# Peptide deformylase and a small helical binder

The target is peptide deformylase from an unclassified Candidatus Absconditabacteria; the sequence may be one domain of it. This enzyme trims the formyl group from the first methionine of new bacterial proteins.

Target sequence: MQKYIIQTGDRNPILRSKSEFVDEITPEIKTFCQDLIKLMRKHDGVGLAAPQVGKNIRIIATTQRDMKKTKEALLAETIMINPEIKEFSKDTIIGEEACISLPDILGKVKRYKSLTVEYLDIKGNKQKKKLKDFNAVIVQHEMDHLEGILFTDKLIKKNNVKKM

Starting binder, a 70-residue miniprotein: FSASSYRFLIPKNGGERFVSKDEAVELVRRAASREEAAELIERAAELYEKHGGNPAAIFVLERALLRRRQ

Backbone model:
């Protein structure tokens, strides 16, 4: 049984390291991806990156909301292996962000309003998605973790850091 | 990306009220039916659109809806 410790702190060297590409999707990688989704849920997250659980590999878990309106709206929880943003919109949005690795901190961040991301799924198939609004914000937030970047690095000025 | 510490704006008694995440999830769980829970979430989403706020709260409520059996 593998145990994962949530990495916290602005100066945590694991959170501040660049993550390595995943060369092979082994059974161990597949198990890790499933565990990452479970950890995201456990910590009330809508995204979680592998460095946040102590592994500097290029894997993120994200959540998307199905934009079709039904009485039972669909949430998709997506593993992205080796994600790469191919395009960004010109438009941006400003929103409050919080991070499982920086408890009790909220702040406003400017993000691109939409993007196109390419990635491998857990089966190793290449995927390409165009995401917008909060779905795009989540991916940008989680991909920053793969570069050792925290949302507190990107705060807009004026009352950006608040204790919760 | 965390949603655990956000205050949730929900419809209540003809108005709107801020509640904790746990309270909001419980309202979804205690709704008389899945249809009523989905309606609660839809109205909460409308309030977020109208007043602004962090949409992560809505994702958390939709996760709670998915866990309902009925």
């Amino acid at each position: 049984m593998q145990k994962y410790i949530i990495q916290t702190g602005d100066r945590n060297p694991i959170l501040r390291s660049k993550s390595e590409f995943v060369d092979e999707i082994t059974p161990e990688i597949k198990t890790f991806c499933q565990d990452l989704i479970k950890l995201m849920r456990k910590h009330d997250g809508v995204g979680l990156a592998a460095p946040q659980v102590g592994k500097n590999i290029r894997i993120i878990a994200t959540t998307q909301r199905d934009m079709k309106k039904t009485k039972e709206a669909l949430l998709a929880e997506t593993i992205m292996i080796n994600p790469e943003i191919k395009e960004f919109s010109k438009d941006t949005i400003i929103g409050e962000e919080a991070c499982i690795s920086l408890p009790d901190i909220l702040g406003k961040v400017k993000r691109y309003k939409s993007l196109t991301v390419e990635y491998l799924d857990i089966k190793g198939n290449k995927q390409k998605k165009k995401l917008k609004d909060f779905n795009a914000v989540i991916v940008q937030h989680e991909m920053d973790h793969l570069e050792g970047i925290l949302f507190t690095d990107k705060l807009i000025k004026k009352n950006n850091v608040k204790k919760m | 990306f965390s949603a655990s510490s956000y205050r949730f704006l929900i419809p209540k008694n003809g108005g709107e009220r801020f509640v904790s995440k746990d309270e909001a999830v419980e309202l979804v769980r205690r709704a008389a039916s899945r249809e009523e829970a989905a309606e609660l979430i839809e109205r909460a989403a409308e309030l977020y659109e109208k007043h602004g706020g962090n949409p992560a709260a809505i994702f958390v409520l939709e996760r709670a809806l998915l866990r309902r059996r009925q």

## How the starting design sits

How does the starting design meet the target? In the computed model, it uses an opening loop and a long third helix. Backbone hydrogen bonds join the binder's Phe1 to the target's Val46, Gly47 and Glu142, Ser2 to Ala98, and Ala3 to Asp44. On helix 3, Phe59 lies among Val46, Leu75, Phe134, Ile138 and their neighbors, while Glu62 pairs with Arg65 and Arg63 with Glu77. Lys21 and Arg34 add salt bridges to Asp44 and Glu72.

What decides an outcome? Structures and verdicts alike are computed: a model's judgement of the interface, not a laboratory measurement, settles each one. Every design is built on the baseline, meaning the best design so far, and is compared with it.

## The opening loop and helix 3

Does combining Ala38Asp, Pro55Ile and Phe59Ile leave binding intact? In the baseline, Ala38 on helix 2 only grazes the target's Lys71, Pro55 in the loop before helix 3 rests on Phe134, and Phe59 touches Val46, Thr63, Gln64, Arg65, Leu75, Phe134 and Ile138.

Result: Yes, predicted binding is essentially untouched, and the baseline stays. Ile59 keeps Val46, Arg65, Leu75 and Phe134 but loses the rest, while Ile55 adds Arg65 to Phe134. Asp38 still only grazes Lys71. The smaller side chain at 59 may cost about what the other changes return.

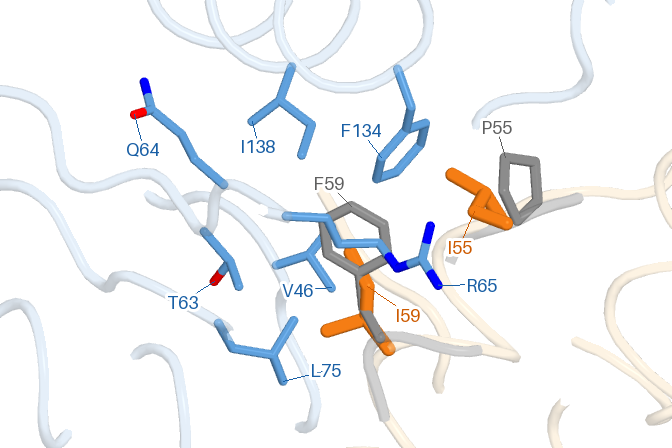
Close-up of Phe59Ile and Pro55Ile, with the old side chains gray, the new ones orange and target residues including Val46, Arg65, Leu75 and Phe134 blue. These views use one predicted model apiece and draw its polar contacts as dashes; the discussion ignores those that don't recur across predictions.

Is the pair Phe1Leu and Leu66Phe an upgrade? Phe1 starts the loop, with its backbone bonded to the target's Val46, Gly47 and Glu142 and its side chain against Val46, Glu97, Phe134 and His141. Leu66, late in helix 3, leans on Leu75.

Result: Yes, a predicted upgrade, and this design becomes the baseline. Leu1 keeps every one of those contacts and adds Ile138, whereas Phe66 has no steady contact with the target. Leucine's nonpolar side chain plausibly suits the greasy residues here, but the two replacements are not separated.

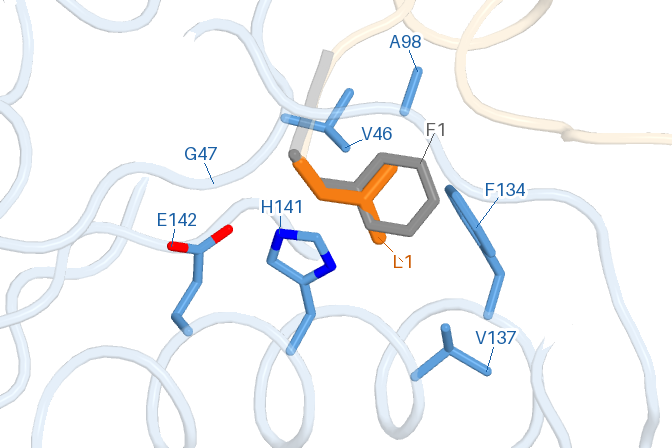
Close-up of Phe1Leu beside the target's Val46, Gly47, Phe134, His141 and Glu142.

Is the Ala3Pro variant an improvement over the baseline for binding the target? Ala3 sits in the opening loop, where its backbone hydrogen-bonds with the backbone of the target's Asp44.

Result: Yes, a predicted improvement, and Pro3 is carried forward. The contacts do not explain it: the bond to Asp44 disappears, and Pro3 makes only slight contact with Asp44 and Ala98. Proline is rigid, so it may help hold the loop in a shape that binds.

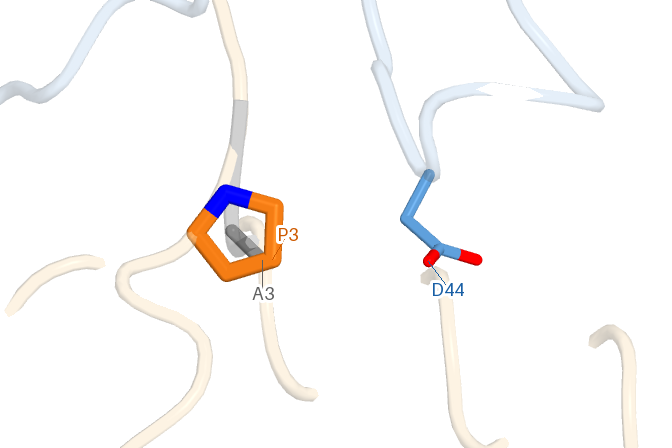
Close-up of Ala3Pro beside the target's Asp44.

With respect to the target, is the design with Ser2Thr and Glu62Tyr predicted to improve on the baseline? Ser2 pairs through its backbone with the target's Ala98. Glu62, on helix 3, forms a salt bridge with Arg65 and also touches Ala73 and Leu75.

Result: No, the prediction is a step backward, and the baseline stays. Thr2 keeps the backbone pairing and adds a side-chain hydrogen bond to the backbone of Ala98. Tyr62 stays near the same three residues, but only a hydrogen bond to Arg65 replaces the salt bridge. That lost charge pairing may matter, though the two replacements came together.

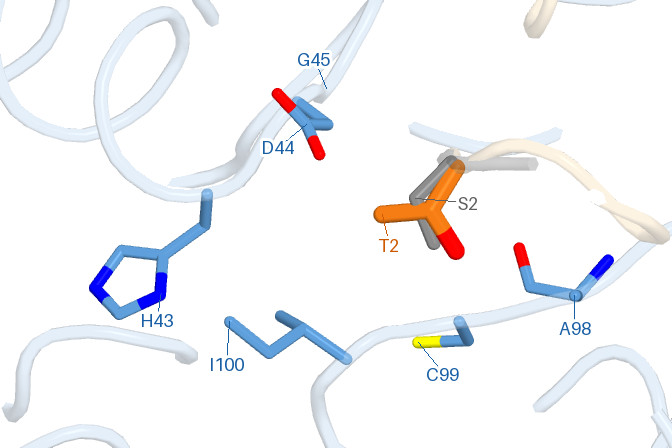
Close-up of Ser2Thr beside the target's Asp44, Ala98, Cys99 and Ile100.

## Arg63, Phe59 and the first residue

Briefly: Arg7Tyr, Ile41Trp and Arg63Gln together, and binding? Arg7, on strand 1, lies near the target's Lys162, which carries the same charge. Ile41 on helix 2 only brushes Arg65. Arg63 on helix 3 forms a salt bridge with Glu77, and its side chain hydrogen-bonds to the backbone of Gly45.

Result: Predicted binding is badly impaired, and the baseline stays. The modelled placement is too uncertain for new contacts to be read. Glutamine has no charge to pair with Glu77, which may contribute, but the three replacements cannot be told apart.

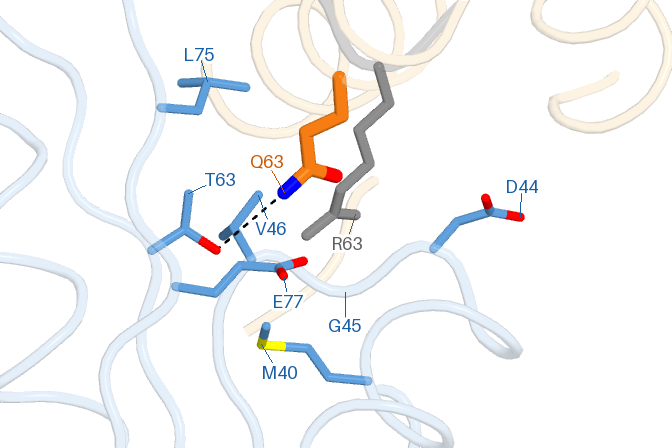
Close-up of Arg63Gln beside the target's Gly45, Leu75 and Glu77.

Which direction does affinity for the target move with Phe59Ser? In the baseline, Phe59 is held among the target's Val46, Thr63, Arg65, Leu75, Phe134 and Ile138.

Result: Sharply downward, by prediction, so Phe59 stays. Ser59 makes only light contact with Val46, Arg65 and Leu75. A small, polar side chain probably leaves this largely nonpolar site poorly filled.

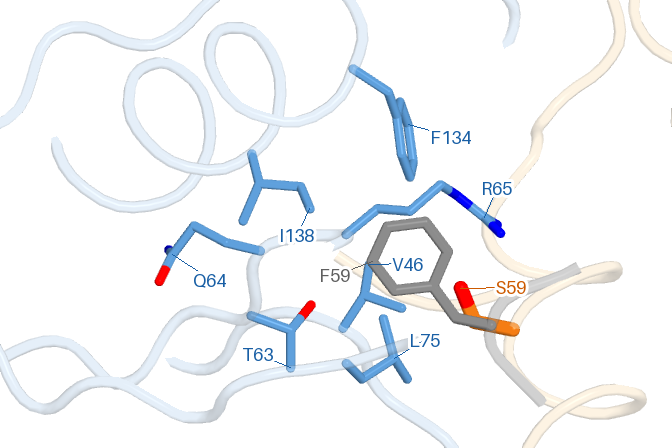
Close-up of Phe59Ser beside the target's Val46, Leu75, Phe134 and Ile138.

Does Leu1Ala leave binding intact? Leu1 bonds through its backbone to the target's Val46, Gly47 and Glu142, and its side chain meets Val46, Glu97, Phe134, Ile138 and His141.

Result: No, it severely impairs predicted binding, and Leu1 is kept. The model no longer places the binder clearly enough to list contacts. Alanine is nonpolar too, so the likely problem is its size: it offers much less surface to these residues.

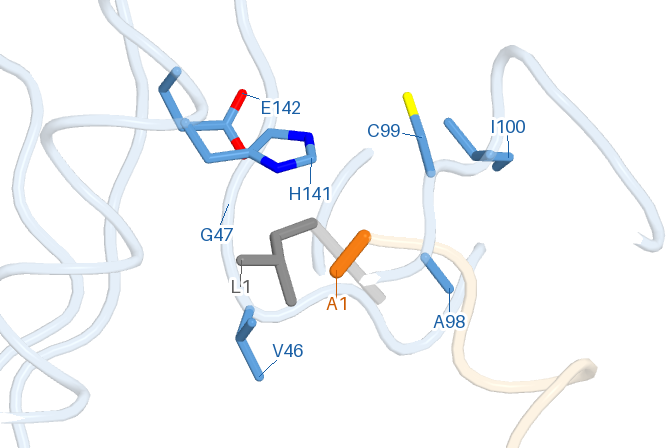
Close-up of Leu1Ala beside the target's Val46, Gly47, His141 and Glu142.

Is Arg63Ile, tried alone, an upgrade? Arg63 holds the target's Glu77 by a salt bridge and the backbone of Gly45 by a hydrogen bond.

Result: No, a large predicted downgrade, and Arg63 stays. Again the computed placement is unclear. Isoleucine has neither a charge for Glu77 nor a polar group for Gly45, a likely reason for the fall.

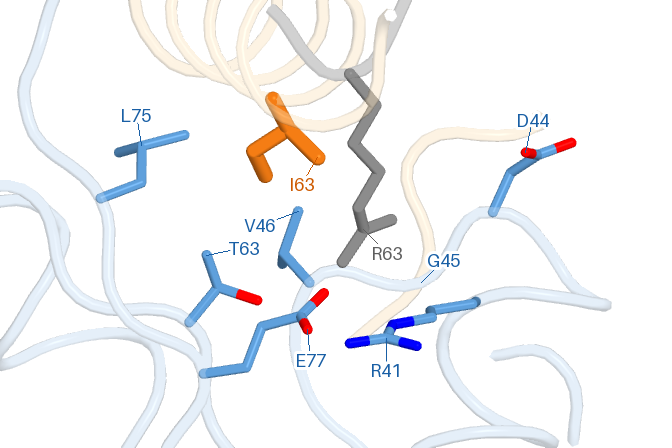
Close-up of Arg63Ile beside the target's Arg41, Gly45 and Glu77.

Is the variant with Phe59Leu and Arg63Ile an improvement over the baseline? Phe59 fills the site around the target's Val46, Leu75, Phe134 and Ile138, and Arg63 again serves Glu77 and Gly45.

Result: No, it's a long step backward in the prediction, and the baseline stays. No reliable contacts can be read. Arg63Ile does similar harm alone, so it may account for much of this, and leucine's own effect at 59 stays unknown.

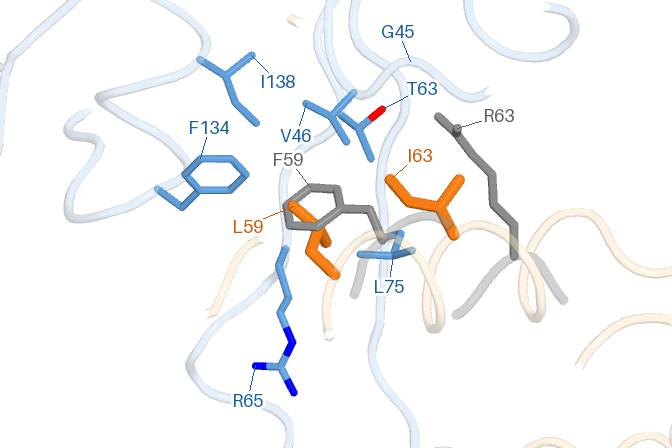
Close-up of Phe59Leu and Arg63Ile beside the target's Gly45, Val46, Leu75, Phe134 and Ile138.

## The middle of helix 3 and the loop beside it

With respect to the target, is the design with Ala56Val and Leu65Ile predicted to be an improvement? Both residues are on helix 3: Ala56 touches the target's Val46 and Phe134, and Leu65 touches Glu72.

Result: No, a predicted step backward, and the baseline stays. Val56 keeps both of its neighbors, while Ile65 loses steady contact. That loss may contribute, but the binder's Ser4 and Asn54 gain hydrogen bonds at Glu96, so the contacts do not settle the matter.

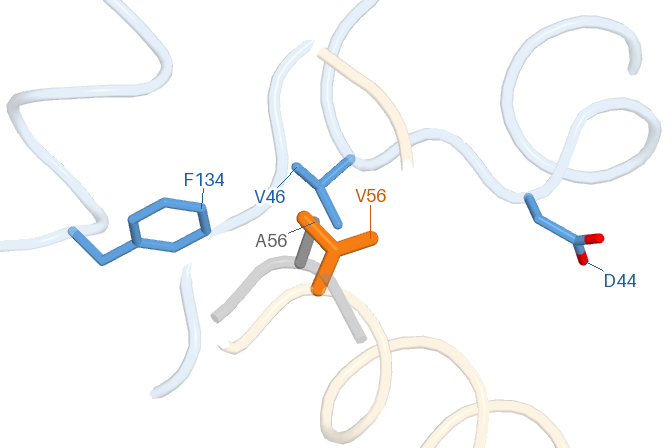
Close-up of Ala56Val beside the target's Val46 and Phe134.

Briefly: Val60Ala and binding? Val60 sits on helix 3, with its side chain against the target's Asp44.

Result: Predicted binding is strongly impaired, and Val60 stays. Ala60 only skims Asp44, and Ile58 nearby loses its contact with Arg65. A smaller side chain reaches less, though the drop looks larger than these losses explain.

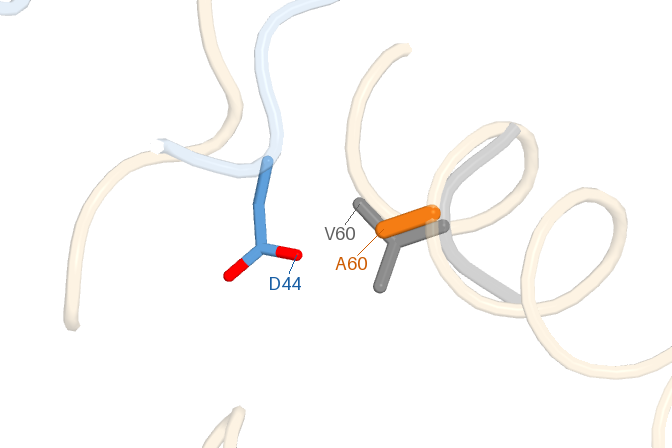
Close-up of Val60Ala beside the target's Asp44.

Which direction does affinity for the target move with Ser2Leu? Ser2 contributes its backbone pairing with the target's Ala98.

Result: Downward, by prediction, so Ser2 stays. Leu2 keeps the pairing and even gains side-chain contact with Ala98, Cys99 and Ile100. The contacts therefore do not explain the decline; extra nonpolar surface evidently does not guarantee a better prediction.

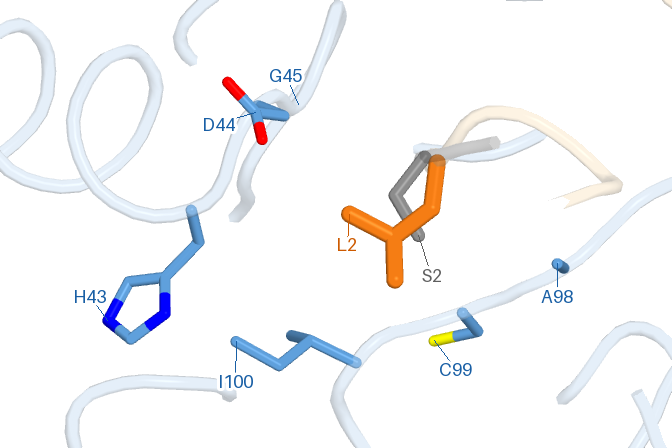
Close-up of Ser2Leu beside the target's Ala98, Cys99 and Ile100.

Does the trio Arg7Asn, Phe59Met and Val60Thr leave binding intact? Arg7 lies near the like-charged Lys162 of the target, Phe59 fills its mostly nonpolar site, and Val60 touches Asp44.

Result: No, it impairs predicted binding, and the baseline stays. Asn7 has no steady contact, Met59 keeps all of phenylalanine's neighbors except Ile138, and Thr60 only skims Asp44. The weakened contact at 60 may contribute, as Val60Ala also does harm, but the trio does not isolate it.

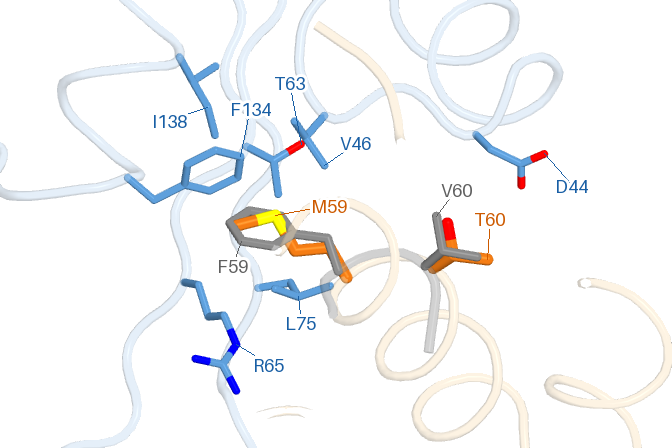
Close-up of Phe59Met and Val60Thr beside the target's Asp44, Val46, Leu75, Phe134 and Ile138.

## Helix 2, strand 1 and the end of helix 3

Is Glu42Tyr an upgrade? Glu42, on helix 2, has only slight contact with the target's Lys71.

Result: No, more of a sidegrade in the prediction, and the baseline stays. Tyr42 now rests on Met67 and Lys71, and the binder's Glu39 gains a salt bridge with Lys71, while Glu62 loses Ala73. Added contacts at this edge apparently bring little net benefit.

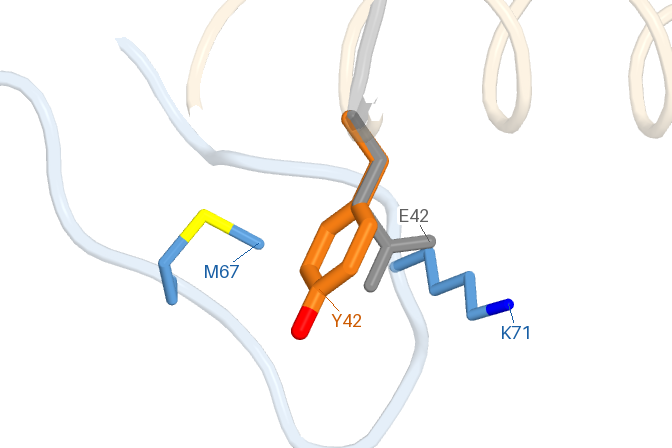
Close-up of Glu42Tyr beside the target's Met67 and Lys71.

Is the variant with Ala56Val, Ile58Leu and Arg63Lys an improvement over the baseline? All three sit on helix 3. Ala56 touches the target's Val46 and Phe134, Ile58 touches Arg65, and Arg63 holds Glu77 and the backbone of Gly45.

Result: No, it's a large predicted step backward, and the baseline stays. The model gives no dependable placement. Lysine keeps the positive charge, so charge alone may not be enough at 63, but the three replacements are not separated.

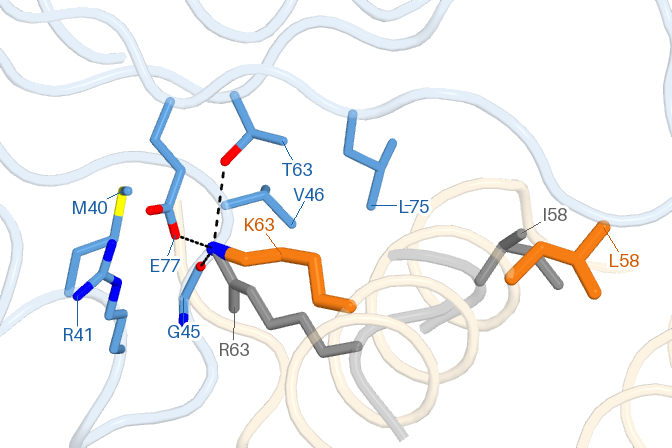
Close-up of Arg63Lys and Ile58Leu beside the target's Gly45, Leu75 and Glu77.

With respect to the target, is the design with Arg7Leu, His51Arg and Phe66Gln predicted to improve on the baseline? Arg7 lies near the target's like-charged Lys162, while His51 on helix 2 and Phe66 on helix 3 have no steady contact.

Result: Yes, a predicted improvement, and this becomes the baseline. Leu7 and Arg51 make no steady contact, but Gln66 touches Leu75 and hydrogen-bonds to its backbone. Ser4 also gains a hydrogen bond to Glu96. Gln66's polar group may help, as may removing a like charge near Lys162; the credit cannot be divided.

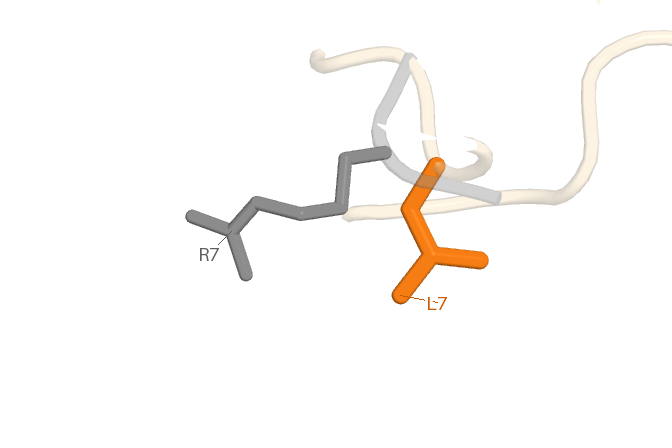
Close-up of Arg7Leu, with the old binder laid onto the new pose and no target residue close enough to be drawn.

Briefly: Leu1Asn, Ala38Asp and Gln66Met together, and binding? Leu1 holds its loop site by backbone and side chain, Ala38 grazes the target's Lys71 and Glu72, and Gln66 touches Leu75 and bonds to its backbone.

Result: Predicted binding is badly impaired, and the baseline stays. Asn1 and Asp38 have no steady contact; Met66 still touches Leu75 but loses the hydrogen bond. Ser2's pairing with Ala98 goes too. Polar asparagine probably suits the nonpolar neighbors of position 1 poorly, though the other changes may share the blame.

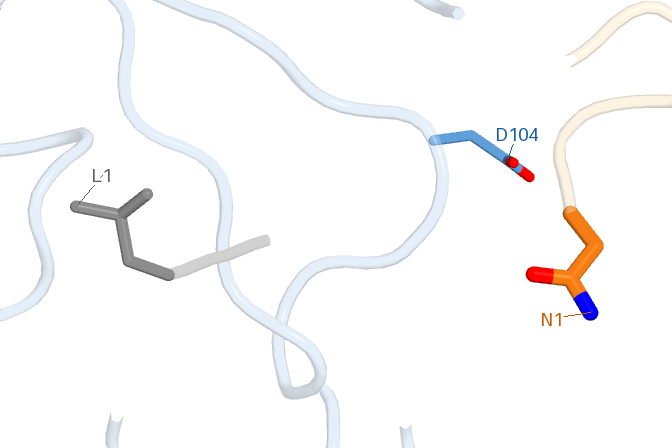
Close-up of Leu1Asn, with the old binder laid onto the new pose, beside the target's Asp104.

## The finished interface

Which design is best overall? It is the baseline carrying Phe1Leu, Ala3Pro, Arg7Leu, His51Arg, Leu66Phe followed by Phe66Gln, and it is predicted to be far better than the start.

Final sequence: LSPSSYLFLIPKNGGERFVSKDEAVELVRRAASREEAAELIERAAELYEKRGGNPAAIFVLERALQRRRQ

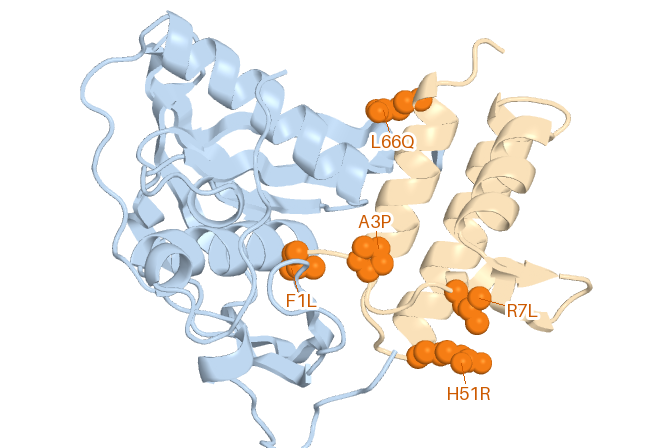
The whole final complex, with the target pale blue, the binder pale orange and the side chains that differ from the start shown as orange spheres.

## What this target wants from a binder

Which positions carry the interface? The predictions favor a sizeable nonpolar residue at position 1, beside Val46, Phe134 and Ile138: leucine serves, and alanine alone is costly. At 59, they favor a large nonpolar side chain; serine alone is costly, while isoleucine held level in a mixed design. Valine at 60 is favored over alanine, and serine at 2 over leucine.

Where does charge belong? Arg63, facing Glu77 and Gly45, is best kept: isoleucine alone does great harm, and designs with glutamine or lysine there also fall far. Glu62 opposite Arg65 looks worth keeping, though its replacement was never tested alone.

What about the rest? Proline at 3 is favored on its own evidence. Glutamine at 66 and an uncharged residue at 7 are only tentative suggestions, since they arrived together, and asparagine at 7 sat in a weaker design. What to avoid is clearer: shrinking the nonpolar anchors, giving up Arg63, or assuming that more contact means a better prediction.